Designing a minibinder against UPF0251 protein GW932_03295

The surface this binder covers on UPF0251 protein GW932_03295 has two parts: a largely hydrophobic patch formed by helices, and the exposed edge of a neighbouring β-strand near the C-terminus. The 73-residue minibinder lays its first helix across the patch and runs its first strand along that edge.

Target sequence: MSRPCKNRKIRGKPNSNHFKPAGIPSSNLEEIDLTLPEFEAIRLIYVLNLPQEEASKKMEISQPTLSRILKSAIKKISDAIVNGKSIKINNI

Starting binder sequence: SFEEALEFFLSVIKILSKSNVPMTVEIEFDKNSNATPVETPYPEDSLSPEDRETAKRVEKEIREEFEEYRRKQ

All structures here are predicted, and each outcome comes from comparing modelled interfaces, with nothing measured in a lab.

In the starting model, the binder's first helix sets F2 and A5 against target I81, F9 against target I77, I87 and I89, and I13 and L16 against target F39 and I89. Along the strand, binder M23, V25, I27 and F29 form backbone hydrogen bonds with target N91, I89, I87 and K85, respectively. Each trial is compared with the parent sequence, meaning the best design up to that point.

The first trial, M23→S in the binder's first strand, is predicted to be harmful. Serine keeps methionine's backbone hydrogen bonds to target N91 and adds a side-chain bond to the same residue. However, the binder shifts, and its I13 loses contact with target I42. An extra hydrogen bond may be worth little if the packing elsewhere loosens. The parent sequence is unchanged.

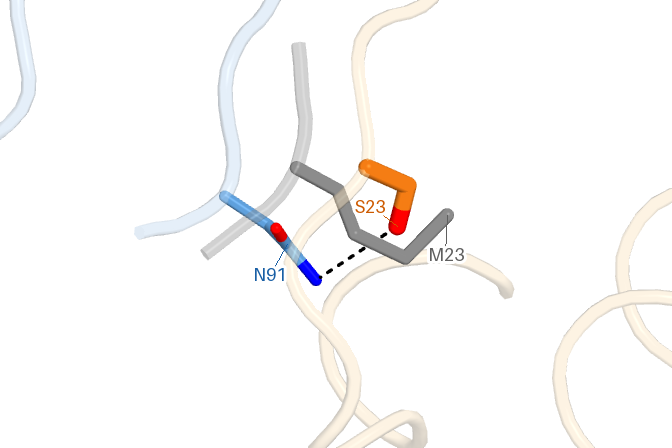
M23→S beside target N91, with the old side chain in gray, the new one in orange and the target in blue. Here and below, any dashes link polar atoms that lie close in one sampled model; the description keeps to bonds found in a majority of the models.

With E28→T, further along that strand, predicted affinity rises. The glutamate reaches target K20 and L29 and hydrogen bonds to target S27, whereas threonine bonds to S86 on the paired target strand. The pose adjusts, bringing binder S33 against target I81, while binder L16 and E26 lose their hydrogen bonds to target N91 and S86, respectively. Threonine is β-branched and favors strands, so it plausibly supports the pairing. This variant becomes the parent sequence.

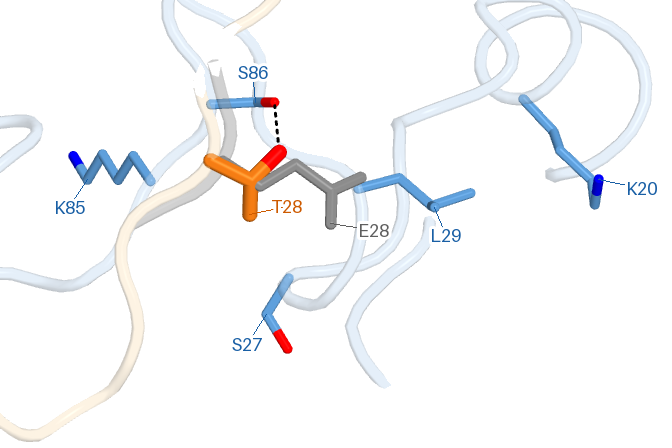
E28→T with target K20, S27, L29, K85 and S86.

Combining V25→K and F29→L in the first strand with D30→L in the following loop is predicted to destabilize the complex severely. In the parent sequence, V25 and F29 both pair with the target backbone, the F29 ring rests on target A80 and I81, and D30 only grazes target I81 and G84. The variant cannot be placed reliably, so there are no new contacts to read. A charge beside a hydrophobic surface and the loss of the ring are both reasonable suspects. The set is dropped.

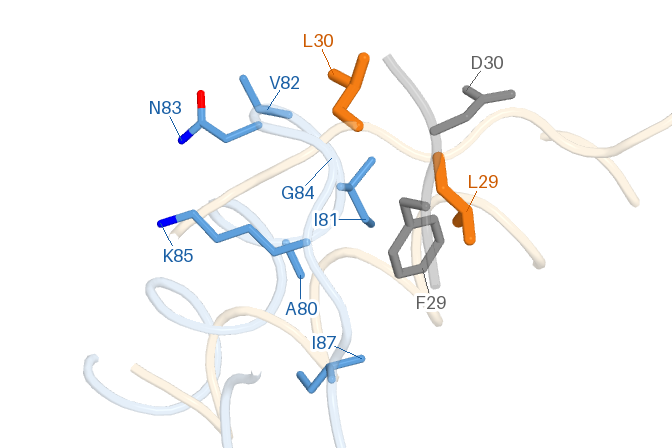
F29→L and D30→L, overlaid on the parent pose near target A80, I81, G84 and K85.

Computed binding also goes down sharply with F2→I, L10→F and L16→F, all in the first helix. Binder F2 covers target S78, I81 and V82, but isoleucine reaches only I81. Binder F10 adds target I42 to the existing Y46 contact, and binder F16 stays against target F39, I89 and N91 while gaining a backbone hydrogen bond to N91. Elsewhere, binder M23 loses a bond to that asparagine. The larger rings may not make up for the reduced coverage at position 2, though no single mutation can be blamed. None is kept.

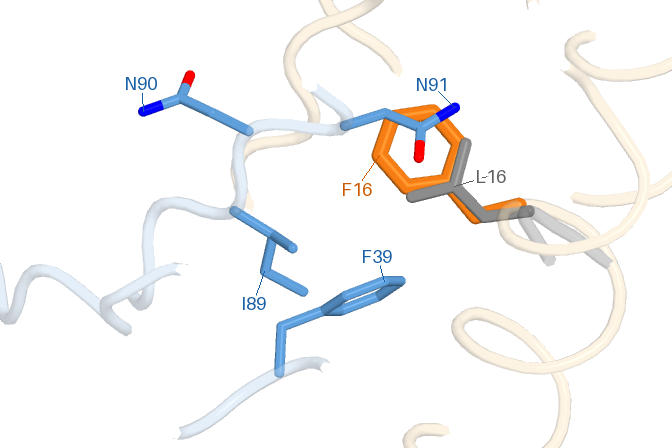
L16→F among target F39, I89, N90 and N91.

The next trial joins S17→M in the first helix to F29→A and D30→M at the end of the strand, and it is expected to hurt badly. Binder S17 normally lies against target F39 and R43, but this variant has no trustworthy pose in which to follow it. Alanine could hardly fill the space that binder F29 occupies over target A80 and I81. Still, both trials that remove this ring also replace D30 and another residue, so its importance remains an inference. The parent sequence stands.

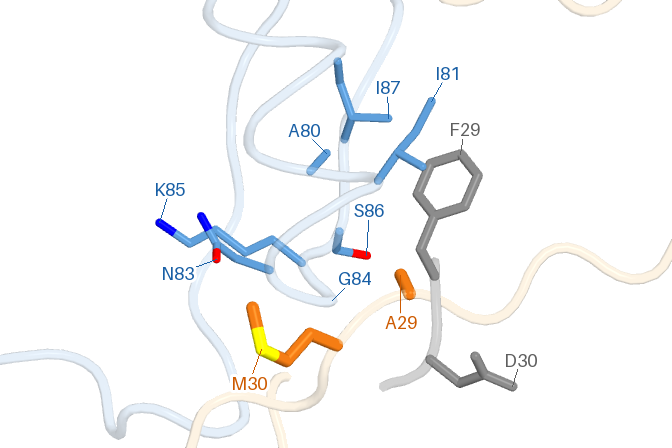
F29→A and D30→M, overlaid on the parent pose beside target A80, I81, G84 and K85.

Together, F2→H and L16→I in the first helix and S33→R in a loop are predicted to be very harmful. Histidine keeps target I81 and V82 but loses S78, and isoleucine keeps target F39 and I89 but loses N91. Binder S33 touches target I81 and hydrogen bonds to its backbone, while arginine finds no lasting partner. Binder S19 also loses its backbone bond to target N91. Losses at both ends of the interface may add up here, and the mutations are discarded.

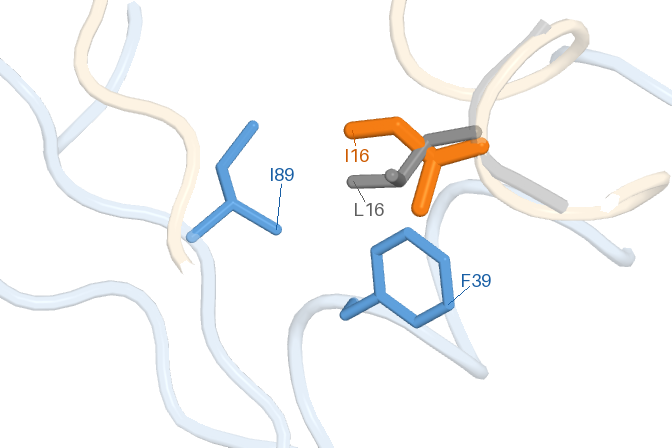
L16→I next to target F39 and I89.

T36→V, in the binder's second strand, is predicted to be harmless but brings no clear gain. Neither residue makes a consistent contact with the target, which probably explains why trading a hydroxyl for a methyl matters so little, even though binder T24 gains a contact with target N90. The parent sequence keeps T36.

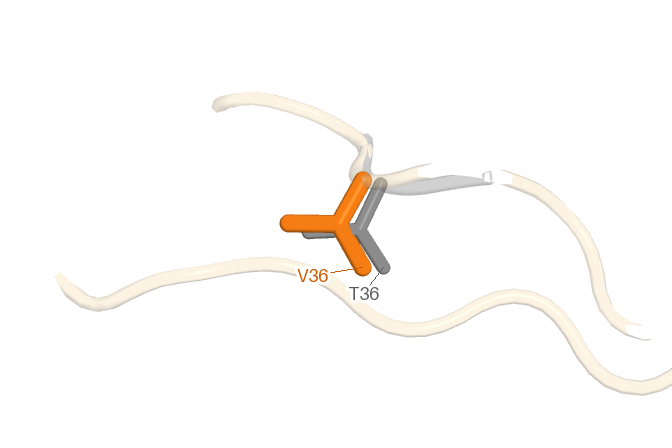
T36→V, with no target residue near enough to be drawn.

Predicted affinity falls steeply with A5→W in the first helix. Alanine sits against target I81, and tryptophan reaches target I77 as well. The binder moves, however, so that its F2 leaves target V82 and its S33 loses both its packing and its hydrogen bond to target I81. New contacts from binder L16, I27 and T28 do not compensate. The likely reading is that the helix already fits closely here and a bulky ring pushes it out of place. Alanine stays.

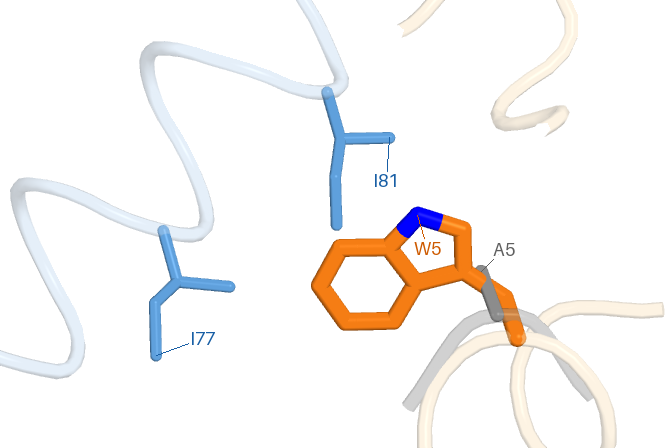
A5→W with target I77 and I81.

Back in the first strand, M23→T is expected to hurt. The backbone hydrogen bonds to target N91 survive, but binder L16 no longer rests against that residue. Since serine and threonine both fall short with the backbone pairing intact, methionine's long nonpolar side chain may help hold this part of the binder in shape. M23 is retained.

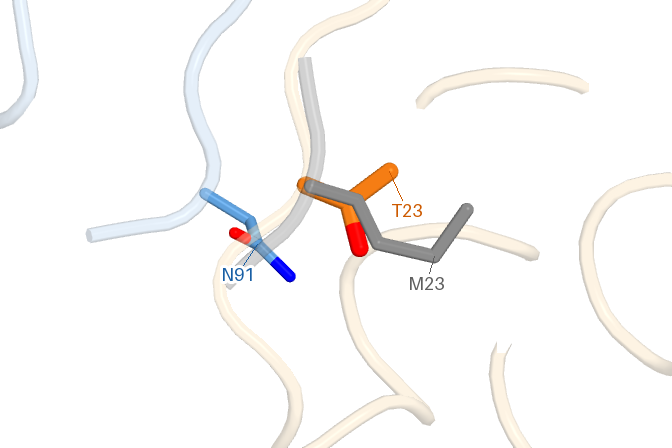
M23→T beside target N91.

Shortening a first-helix side chain with I13→V leaves computed binding about level. Both residues touch target F39, R43 and V47, and valine exchanges target I89 for I42. This patch seems to accept either branched hydrophobic residue. With no clear gain, the mutation is not carried forward.

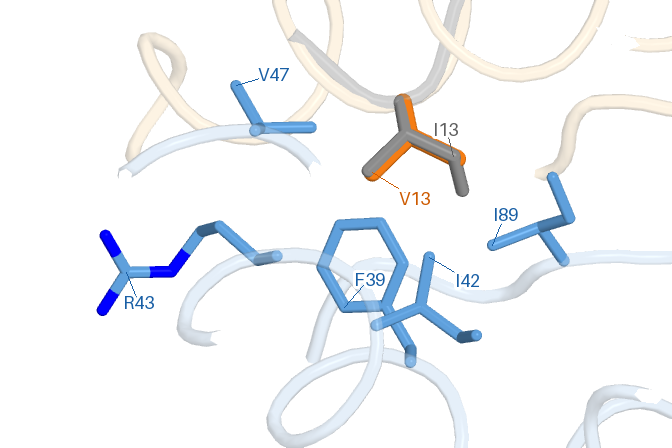
I13→V among target F39, I42, R43, V47 and I89.

V25→E, alone in the middle of the first strand, is predicted to be severely destabilizing. Valine's backbone pairs with target I89, whereas the glutamate variant yields no dependable binding pose. Glutamate could in principle make the same backbone bond, so the trouble probably lies in its weaker strand preference or in placing a charge near hydrophobic residues. That would also fit the earlier variant containing V25→K. Valine remains.

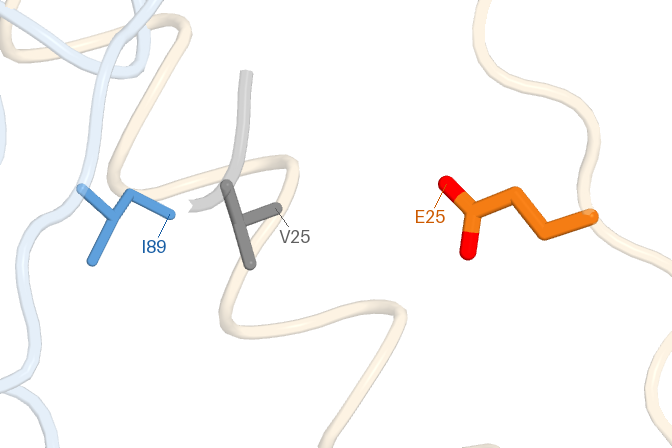
V25→E, overlaid on the parent pose next to target I89.

In the second strand, P37→A is predicted to be helpful. Proline has no persistent target contact, alanine just brushes target F19, and binder S33 loses its packing against target I81, so the contacts do not explain the gain. One possibility is that removing proline's ring and restoring a backbone NH lets the strand settle more comfortably. The mutation joins the parent sequence.

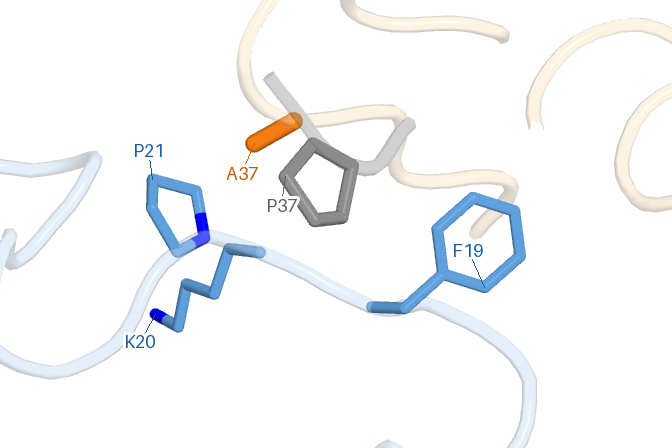
P37→A near target F19, K20 and P21.

E26→D in the first strand, with E59→S and R63→V in the second helix, makes little difference to predicted affinity. Aspartate gains a contact with target K88 but, like glutamate, leaves a negative charge near target E31. Binder E59 only skims target N17 and H18, and binder R63 has no regular partner, while both replacements meet target F19, as does binder Y42. This wider footprint brings no evident advantage, and the set is left behind.

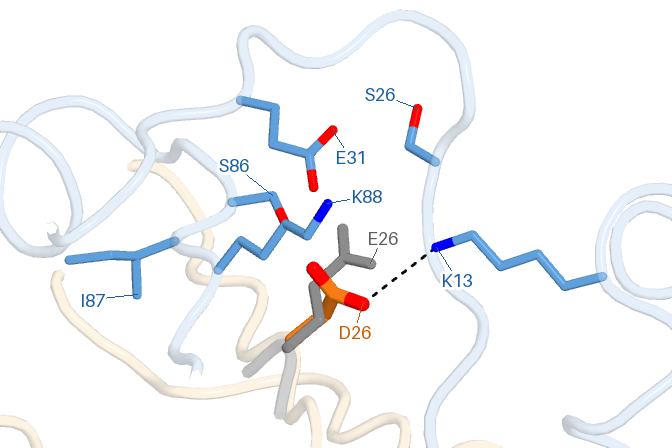
E26→D with target residues including E31, S86, I87 and K88.

E39→D in the second strand is likewise predicted to be neutral. Glutamate makes only glancing contact with target S26, and the shorter aspartate has no stable partner, so there seems little to lose at this position. Binder L10 also slips off target Y46. The parent sequence stays as it is.

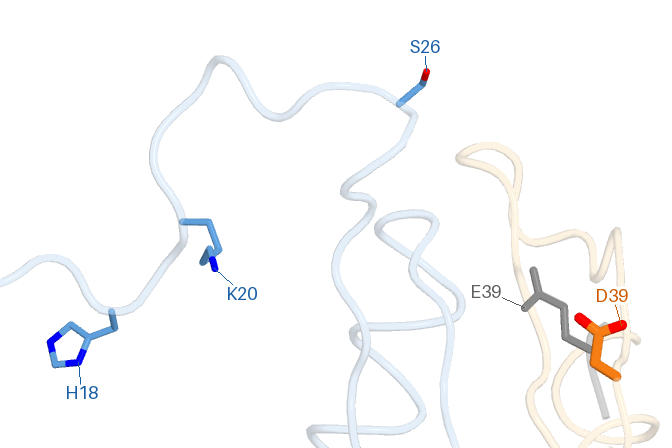
E39→D near target H18, K20 and S26.

When E39→D comes with P41→E in the same strand and V58→Y in the second helix, computed binding goes up. The pose shifts, and binder D39 now forms a salt bridge with target K13. Binder L16 regains its backbone bond to target N91, and binder T24 and S33 settle against target N90 and I81, respectively, although binder L10 again leaves target Y46. Positions 41 and 58 have no sustained target contact before or after. Because E39→D alone is neutral, at least one of its companions appears necessary, perhaps acting through the binder's shape or charge. All three enter the parent sequence.

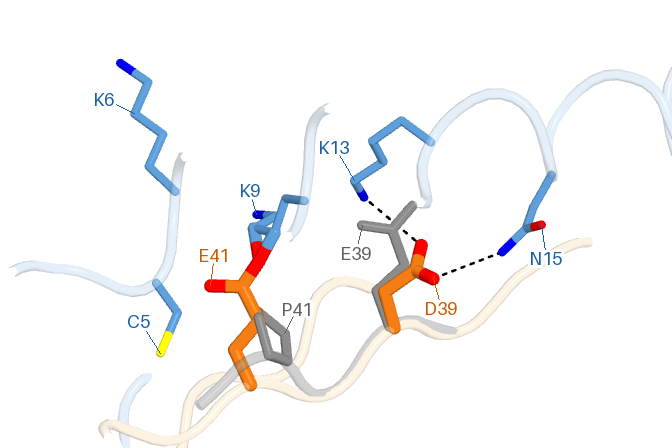
E39→D and P41→E with target C5, K6, K9, K13 and N15.

F9→I in the first helix is expected neither to help nor to hurt. Phenylalanine spans target I77, I87 and I89, while isoleucine contacts target I77 and I81. As the pose shifts, binder F29 gains target G84, and binder L6 and I13 lose target I81 and V47, respectively. Hydrophobic character may matter more than aromaticity at this site. F9 is kept.

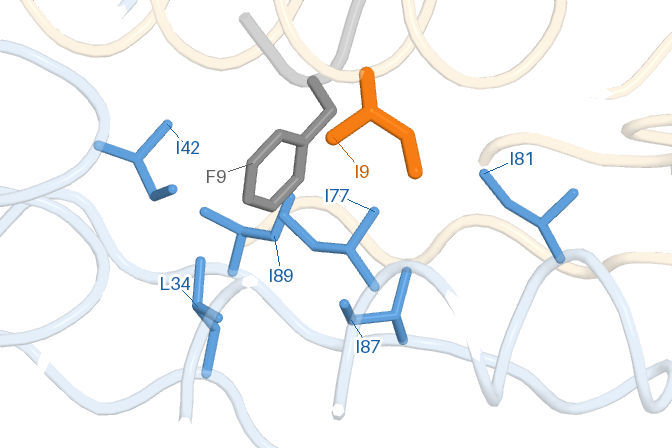
F9→I among target L34, I42, I77, I81, I87 and I89.

The best design overall carries E28→T, P37→A, E39→D, P41→E and V58→Y, and it is predicted to bind far better than the starting design.

Final binder sequence: SFEEALEFFLSVIKILSKSNVPMTVEITFDKNSNATAVDTEYPEDSLSPEDRETAKRYEKEIREEFEEYRRKQ

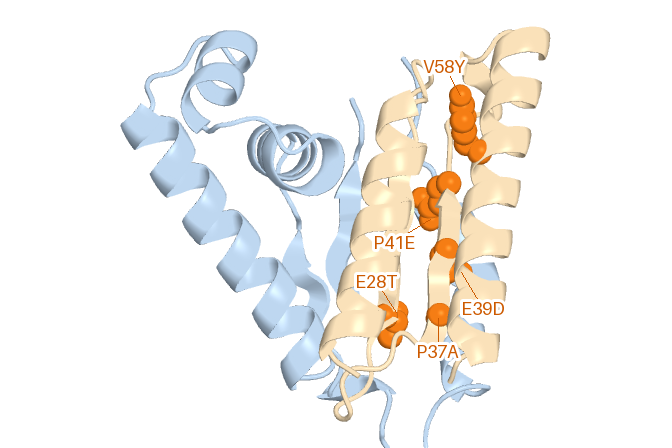
The whole final complex, with the target in pale blue, the binder in pale orange and the side chains that differ from the start as orange spheres.

For this target, the predictions favor a binder that pairs with the exposed strand while covering the adjacent hydrophobic patch. Binder positions 23, 25, 27 and 29 carry the backbone pairing. The preferred side chains are methionine over a small hydroxyl residue at 23, valine at 25, threonine over glutamate at 28, and probably phenylalanine at 29, although that position is never changed alone. On the helix, the models favor a small residue at 5 and hydrophobic ones at 9 and 13, where there is some latitude. Binder F2, L16 and S33 look worth preserving, on the evidence of combined mutations only. At the periphery, alanine is favored over proline at 37, and D39 reaches target K13 when accompanied by binder E41 and Y58.

The predictions argue against a charge at binder position 25, bulk at position 5, and replacing F29 and D30 together. They also give little reason to chase an extra local contact if it loosens the existing fit around target I81 or N91.